# Recognizing a lipid-transfer protein: a nanobody case study

## The target and its site

The target was putative non-specific lipid-transfer protein 14 from Petrosaviidae, a group of flowering plants; the chain used may be one domain of it. Proteins of this family are small, helical and held together by disulfides, and they carry lipids in a greasy internal cavity.

Target sequence: MSCMKEATHASIDCTTVLSLISGCSNFVEFGDPEPLLGTPCCDGVTNMYKVASDSIENRRSTCNCMMGFITMYNPNATAVARLPGLCGVSLGFTIDPATACDT

The binder was a nanobody, a single antibody domain that makes contact mainly through three loops, CDR1 to CDR3.

Starting design: DVQLVESGGGVVQPGGSLRLSCVASGYISSNAPYGWYRQAPGKEREKVAHISSDGTTYYADSAKGRFTISRDESKNTVYLQMNSLRPEDTAAYYCRAFDFDRVELYWGQGTLVTVSS

A model of the two together, with the target as the first chain:
Amino acid sequence: MSCMKEATHASIDCTTVLSLISGCSNFVEFGDPEPLLGTPCCDGVTNMYKVASDSIENRRSTCNCMMGFITMYNPNATAVARLPGLCGVSLGFTIDPATACDT
Amino acid sequence: DVQLVESGGGVVQPGGSLRLSCVASGYISSNAPYGWYRQAPGKEREKVAHISSDGTTYYADSAKGRFTISRDESKNTVYLQMNSLRPEDTAAYYCRAFDFDRVELYWGQGTLVTVSS
């Protein structure tokens, strides 16, 4: 399990996760404009959903990556929390600074 | 080894204009957004303007209609054009970039803008 994160084709790491939402950068920073289905932002969020739904381990990794992003980037917290719903997916965790990723 | 270097700050009278520059040295992914932030003495750093990799821009309410963020990819440079400056715009202005592919956040050293008569 832990070795997979060290390989070049490891299943999930934060560069993989966070590159998926690069198209959302205005929205996650300022809360506006709201993303639309079919845009690069929501396509990326949908792909994040697919990664997170592959396994509980992927969900936890995705969650930890998003919590680390929030701490480092200091985005618009309300915007980031709304992002999955605006793109029509559920990640299985709340994107909130207080989220515990072990559930 | 990436560095962001701001320049163009200075002292200007109310109603004046300044253009800030942020030059990136080293590699930053083409998907990286840039932003301008400012911190006035005794206050918290606040968001001013943001430009995404596709060129889409966004502004804080305090900057709308007066400030313009732009990017010149050929020079690895991001600009903040500040017009109709007010004393409350006095602050250190910082450039920020985030490389989504490397998960790395870069800040510049800041450039001081003083708006006073």
């Amino acid at each position: 399990m832990s070795c997979m994160k060290e390989a070049t084709h490891a299943s999930i790491d934060c560069t993989t996760v966070l590159s998926l939402i690069s198209g959302c950068s205005n929205f996650v920073e300022f809360g506006d404009p709201e993303p639309l289905l079919g845009t690069p932002c929501c396509d990326g969020v949908t792909n994040m959903y697919k990664v997170a739904s592959d396994s509980i381990e992927n969900r936890r990794s995705t969650c930890n990556c998003m919590m680390g992003f929030i701490t480092m980037y200091n985005p618009n917290a309300t915007a980031v929390a709304r992002l999955p719903g605006l793109c029509g997916v559920s990640l299985g965790f709340t994107i909130d600074p207080a989220t515990a990723c072990d559930t | 080894d990436v560095q962001l270097v701001e320049s163009g700050g200075g002292v200007v009278q109310p109603g004046g204009s300044l253009r800030l520059s942020c030059v990136a040295s080293g590699y930053i992914s083409s998907n990286a957004p840039y932003g301008w932030y400012r911190q006035a003495p005794g206050k918290e750093r606040e968001k001013v303007a943001h430009i995404s990799s596709d060129g889409t821009t966004y502004y804080a309410d305090s900057a709308k209609g007066r400030f313009t963020i732009s990017r010149d990819e050929s020079k690895n440079t991001v600009y903040l054009q500040m017009n109709s400056l007010r004393p409350e715009d006095t602050a250190a202005y910082y450039c920020r970039a985030f490389d989504f592919d490397r998960v790395e956040l870069y800040w510049g050293q800041g450039t001081l803008v003083t708006v006073s008569s």

Both chains are numbered sequentially from their first residue, not by an antibody scheme. Every structure and every verdict below came from computation, and nothing here has been tested in a laboratory.

The site was mostly helical and two-natured. One part was greasy: the target's Leu18, Ile21, Phe69 and Met72, with Tyr73 alongside. The other was polar: the target's Ser22, Ser25, Asn26 and Glu29, leading past Phe30 to a loop with Asp32 and Pro33. In the starting model, the binder's CDR3 covered the greasy part with Phe98, Phe100, Val103 and Leu105. Its CDR2 lay over the polar part with His50, Thr56 and Tyr58. Framework residue Lys47 and CDR3 residue Arg96 both formed salt bridges with the target's Glu29.

## 1. S52A and D101S

This mutant combined S52A in CDR2 with D101S in CDR3. It was predicted to bind better than the starting design, so both changes were carried forward. Ser52 had sat lightly against the target's Ser25 and Asn26, and Ala52 did the same. Asp101 had lightly touched Thr15 and Ser19, and so did Ser101. The contacts therefore do not explain the gain, nor do they show which change mattered.

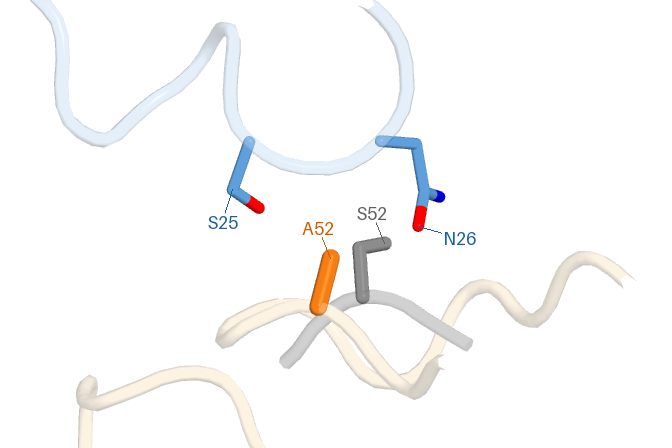
S52A beside the target's Ser25 and Asn26, with the old side chain in gray, the new one in orange and the target's residues in blue. In every panel, a dashed line is a polar contact in that particular model; the text follows the consensus of the predictions, so the two can differ.

## 2. Y59R and S101Y

Next came Y59R in CDR2 and S101Y in CDR3. Computed binding went down sharply, and neither change was kept. Tyr59 had grazed the target's Phe30, whereas Arg59 had no lasting contact. Tyr101 did more than the serine it replaced, packing against the target's Ser19, yet this brought no predicted benefit. Perhaps the bulky ring was hard to fit where a small serine had sat, but the pair leaves the blame unassigned.

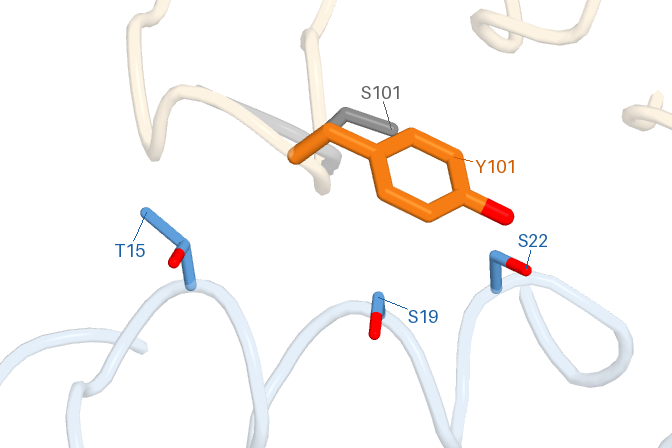
S101Y near the target's Thr15, Ser19 and Ser22.

## 3. Y58R and E104R

Here Y58R in CDR2 was joined by E104R in CDR3. The mutant far outperformed the current lead in silico, and both changes were carried forward. Tyr58 had packed on the target's Phe30, Asp32 and Pro33 and hydrogen-bonded to Asp32. Arg58 held that packing, added Asn26 and formed a salt bridge with Asp32. Opposite charges probably suit this acidic spot, though residue 104 touched nothing steadily before or after, and its share in the gain is unknown.

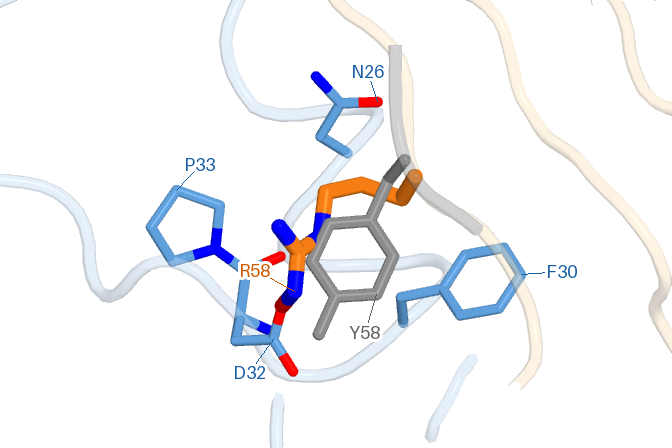
Y58R facing the target's Asn26, Phe30, Asp32 and Pro33.

## 4. H50T and R58Y

Two CDR2 changes were made together: H50T, and R58Y, which put back the original tyrosine. The mutant was predicted to bind far worse, and the current lead stood. His50 had packed across the target's Ser25, Asn26, Glu29 and Phe30. Thr50 packed only on Phe30, with a hydrogen bond to Asn26. Tyr58 kept its neighbors but had a hydrogen bond to Asp32 in place of the salt bridge. Lost packing and lost charge pairing could both have contributed, and the mutant cannot separate them.

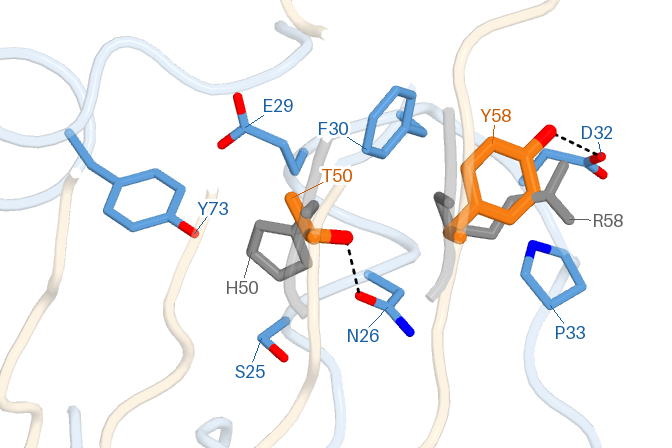
H50T and R58Y among target residues that include Asn26, Glu29, Phe30 and Asp32.

## 5. Y59M and F100I

This mutant paired Y59M in CDR2 with F100I in CDR3. It greatly underperformed the current lead in silico and was set aside. Residue 59 brushed the target's Phe30 with either side chain. At position 100 the difference was plain: Phe100 had packed on Leu18, Ile21, Ser22 and Phe69, with its backbone hydrogen-bonded to Ser19, while Ile100 reached only Leu18. The binder's Asn31 and Pro33 also lost their packing on Ser22 and Ser25. Isoleucine is greasy too, so the likely shortfall was the breadth of an aromatic ring.

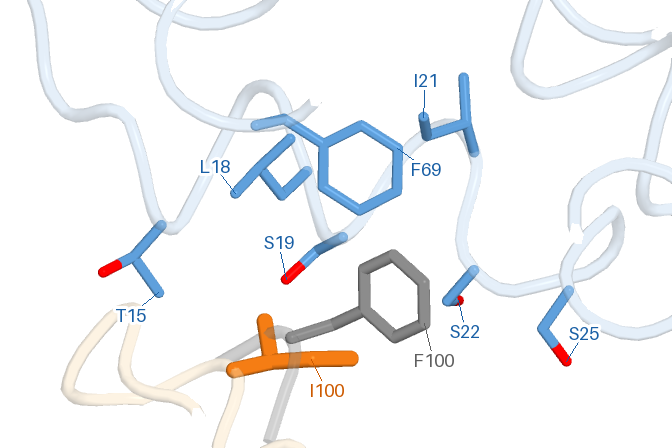
F100I near target residues that include Leu18, Ile21, Ser22 and Phe69.

## 6. T57I and S101K

The changes were T57I in CDR2 and S101K in CDR3. Computed binding fell a long way, and the lead was unchanged. Both positions touched the target only lightly, residue 57 at Asn26 and residue 101 at Thr15 and Ser19, and the new side chains did likewise. Elsewhere, the binder's Asn31 stopped packing on Ser22, and the backbone of Phe100 lost its hydrogen bond to Ser19. These shifts seem small for so large a drop. Lysine's length may have disturbed the tight spot at 101, but that is only a possibility.

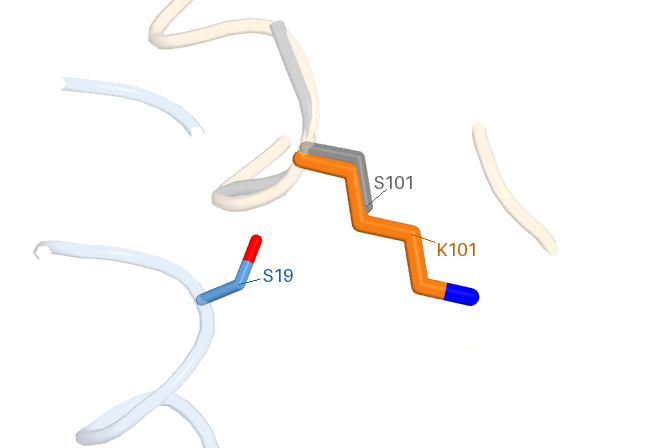
S101K beside the target's Ser19.

## 7. F98Y and F100M

Both changes, F98Y and F100M, fell in CDR3. The mutant was predicted to bind much worse than the current lead, which was retained. Tyr98 packed on the target's Phe69, Met72 and Tyr73 just as Phe98 had. Met100, by contrast, packed only on Ser22, giving up Leu18, Ile21 and Phe69. The contacts point toward the loss of the ring at 100, although the added hydroxyl at 98 was not tested alone.

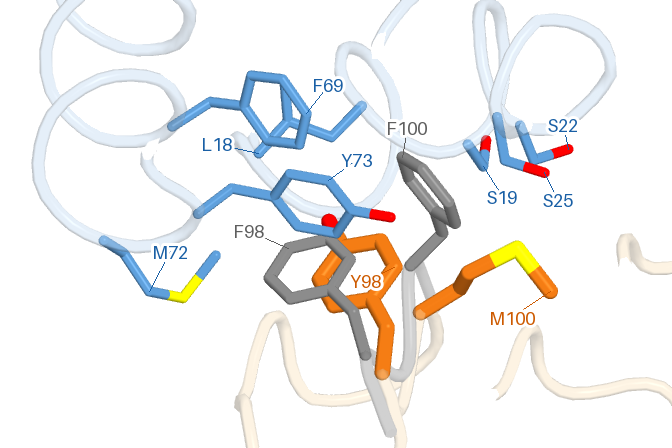
F98Y and F100M near target residues that include Leu18, Ser22, Phe69, Met72 and Tyr73.

## 8. H50Y

H50Y in CDR2 was made alone. It was predicted to bind worse than the current lead, so His50 stayed. Tyr50 was not idle: it hydrogen-bonded to the target's Tyr73 and to the backbone of Ser25, and it still packed on Glu29 and Phe30. What it lost was the packing on Ser25 and Asn26. The binder's Arg58 also stopped packing on Asn26, and Thr56 lost its hydrogen bond there. The new bonds apparently did not make up for a poorer fit around Asn26.

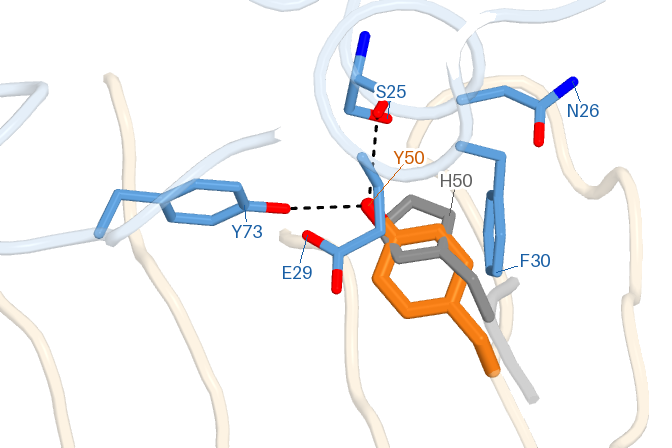
H50Y near target residues that include Ser25, Asn26, Phe30 and Tyr73.

## 9. P33D

In CDR1, P33D was also made alone. Computed binding went up, and the change was carried forward. Pro33 had packed on the target's Ser25. Asp33 kept that contact, packed on Tyr73 as well and hydrogen-bonded to it. A likely reason is that aspartate has a polar side chain able to bond with tyrosine's hydroxyl, which proline lacks. Nearby, the binder's Asn31 exchanged its packing on Ser22 for a hydrogen bond.

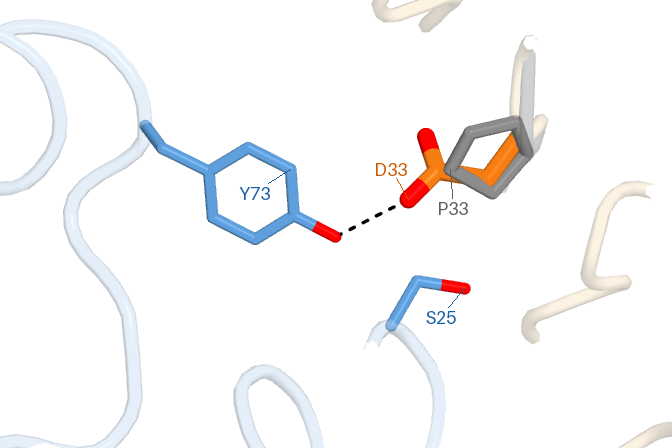
P33D between the target's Ser25 and Tyr73.

## 10. T56S

The only change was T56S in CDR2. Computed binding stayed about level, and Thr56 was kept. Both residues hydrogen-bonded to the target's Asn26. Serine has the same hydroxyl as threonine and lacks only a methyl group, which probably contributed little here.

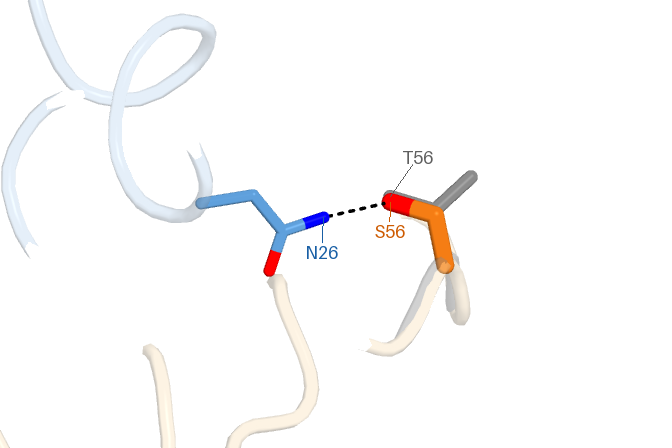
T56S beside the target's Asn26.

## 11. Y59R

Y59R returned, this time without a partner. The mutant performed about as well as the current lead in silico, and Tyr59 was retained. Arginine and tyrosine alike only skimmed the target's Phe30, so position 59 seems to lie at the margin of the interface. That makes S101Y the likelier culprit in the earlier pair, with the caution that the lead had changed in between.

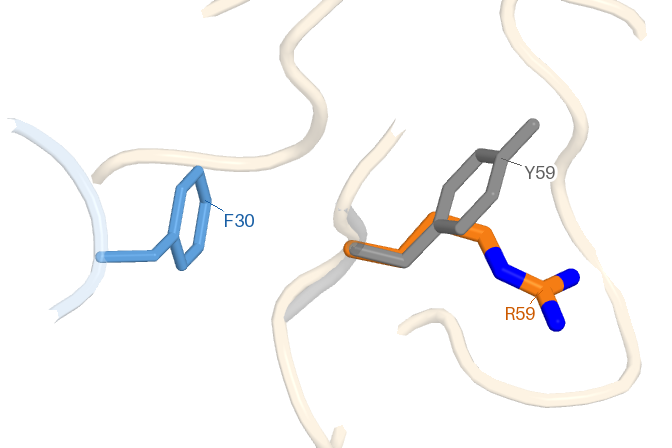
Y59R near the target's Phe30.

## 12. F98R and L105V

Both changes, F98R and L105V, were in CDR3. The mutant was predicted to bind far worse, and neither was adopted. Arg98 gained a salt bridge with the target's Glu29 and a hydrogen bond to the backbone of Tyr73, but it no longer packed on Phe69 or Met72. Val105 still packed on Met72 and added Tyr73. The binder's Asp33 lost its contacts with Tyr73. A charged side chain was probably a poor substitute for a ring on this greasy patch, though L105V cannot be fully cleared.

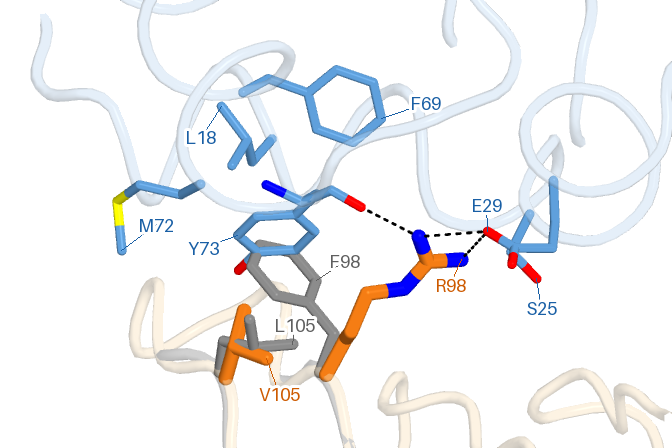
F98R and L105V near target residues that include Glu29, Phe69, Met72 and Tyr73.

## 13. T57S and F100W

T57S in CDR2 was combined with F100W in CDR3. Computed binding was essentially unchanged, and the current lead was kept. Residue 57 went on lightly touching the target's Asn26. Trp100 packed on everything Phe100 had, namely Leu18, Ile21, Ser22, Ser25 and Phe69, and added Tyr73, while the backbone hydrogen bond to Ser19 disappeared. Another broad aromatic side chain evidently could fill this position in the model.

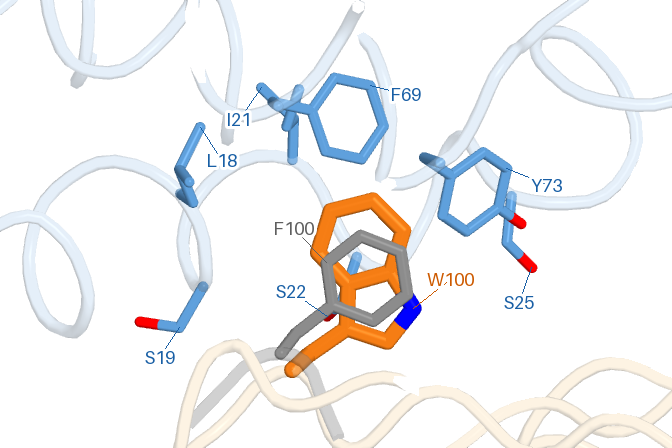
F100W among target residues that include Leu18, Ile21, Phe69 and Tyr73.

## 14. N31T and F98N

This mutant joined N31T in CDR1 to F98N in CDR3. It fell far short of the current lead in silico and was dropped. Asn31 had hydrogen-bonded to the target's Ser22, which Thr31 merely grazed. Asn98 packed on Tyr73 alone, abandoning Phe69 and Met72. Asparagine is small and polar, so it probably covered the greasy patch poorly, but the weakened contact at 31 may have added to the loss.

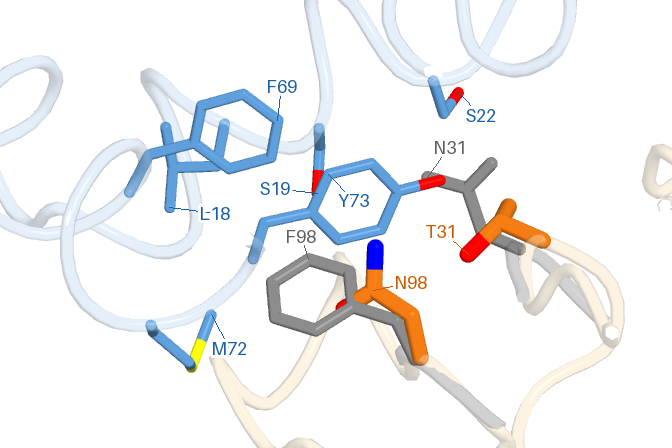
N31T and F98N near target residues that include Ser22, Phe69, Met72 and Tyr73.

## 15. R58V and F100M

R58V in CDR2 accompanied F100M in CDR3. The mutant was predicted to bind worse, and the lead did not change. Val58 still packed on the target's Asn26 and Phe30 but, having no charge, could not form the salt bridge with Asp32. Met100 again packed only on Ser22. Either loss could account for the decline.

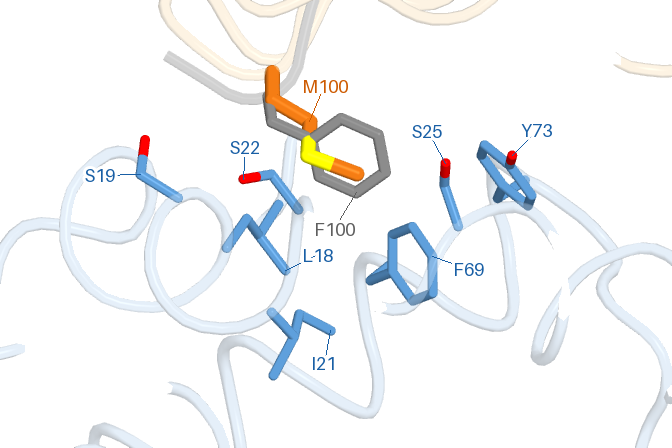
F100M among target residues that include Leu18, Ile21, Ser22 and Phe69.

## 16. N31Y and V103A

N31Y in CDR1 was made with V103A in CDR3. Computed binding held about steady, and the current lead was retained. Tyr31 packed on the target's Ser22 instead of hydrogen-bonding to it. Val103 had packed on Cys14, Thr15, Leu18 and Met72, whereas the smaller Ala103 touched the last three only lightly. The two changes may have offset each other, or neither may have mattered much.

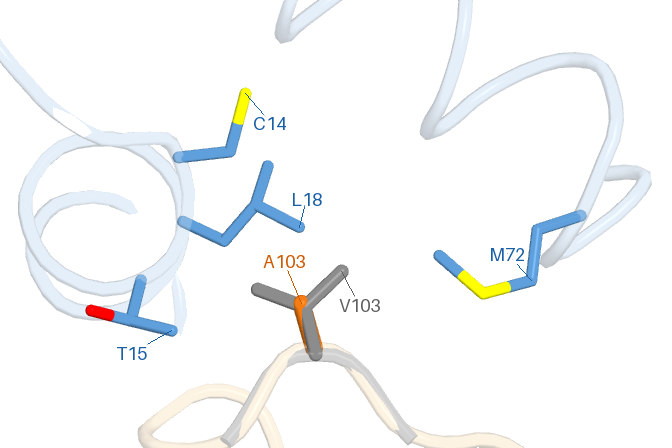
V103A near the target's Cys14, Thr15, Leu18 and Met72.

## 17. F100I and L105F

The two CDR3 changes were F100I and L105F. Computed binding dropped steeply, and neither change was adopted. The model could not place either new side chain reliably, so its contacts offer no trustworthy explanation. Phe100 had packed broadly on the greasy patch, and Leu105 on the target's Met72.

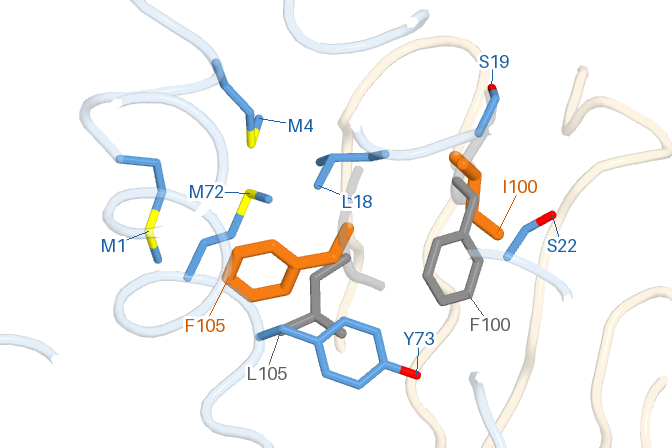
F100I and L105F near target residues that include Leu18, Ser22, Met72 and Tyr73.

## The resulting design

The best design overall was the lead set by P33D. It also carried S52A, D101S, Y58R and E104R, and it was predicted to bind far better than the starting design.

Final design: DVQLVESGGGVVQPGGSLRLSCVASGYISSNADYGWYRQAPGKEREKVAHIASDGTTRYADSAKGRFTISRDESKNTVYLQMNSLRPEDTAAYYCRAFDFSRVRLYWGQGTLVTVSS

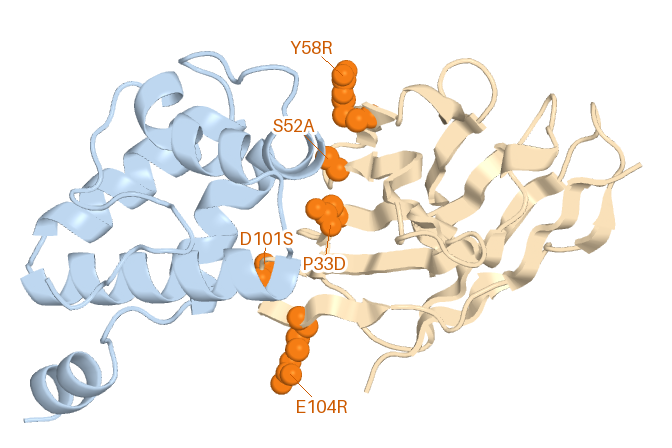
The whole final complex, with the target in pale blue, the binder in pale orange and the side chains that differ from the start as orange spheres.

## What this target wants from a binder

The predictions favor a broad aromatic side chain at binder position 100, over the target's Leu18, Ile21 and Phe69. Phenylalanine and tryptophan served about equally, while every mutant with isoleucine or methionine there did worse, always alongside a second change. Position 98 appears to want phenylalanine against Phe69 and Met72. Arginine and asparagine lost that packing; tyrosine kept it, but was tried only together with F100M.

On the polar side, histidine is favored at position 50, where tyrosine alone was worse and threonine fared badly in a pair. Arginine at 58 suits the target's Asp32, though its benefit was never isolated. Aspartate at 33, bonding to Tyr73, has the clearest support, since it was tested alone. Position 56 needs only a small hydroxyl side chain for Asn26.

Position 101 seems best left small, as both mutants with a bulkier residue there fell sharply. Position 59 tolerates exchange. Lys47 and Arg96 pair with the target's Glu29 in the model, but neither was varied, so their importance remains an assumption.

The main things to avoid are trading greasy contact for charge at 98 and giving up the ring at 100. New contacts alone are also a poor guide: Tyr50, Arg98 and Tyr101 all gained some in mutants that were predicted to bind worse.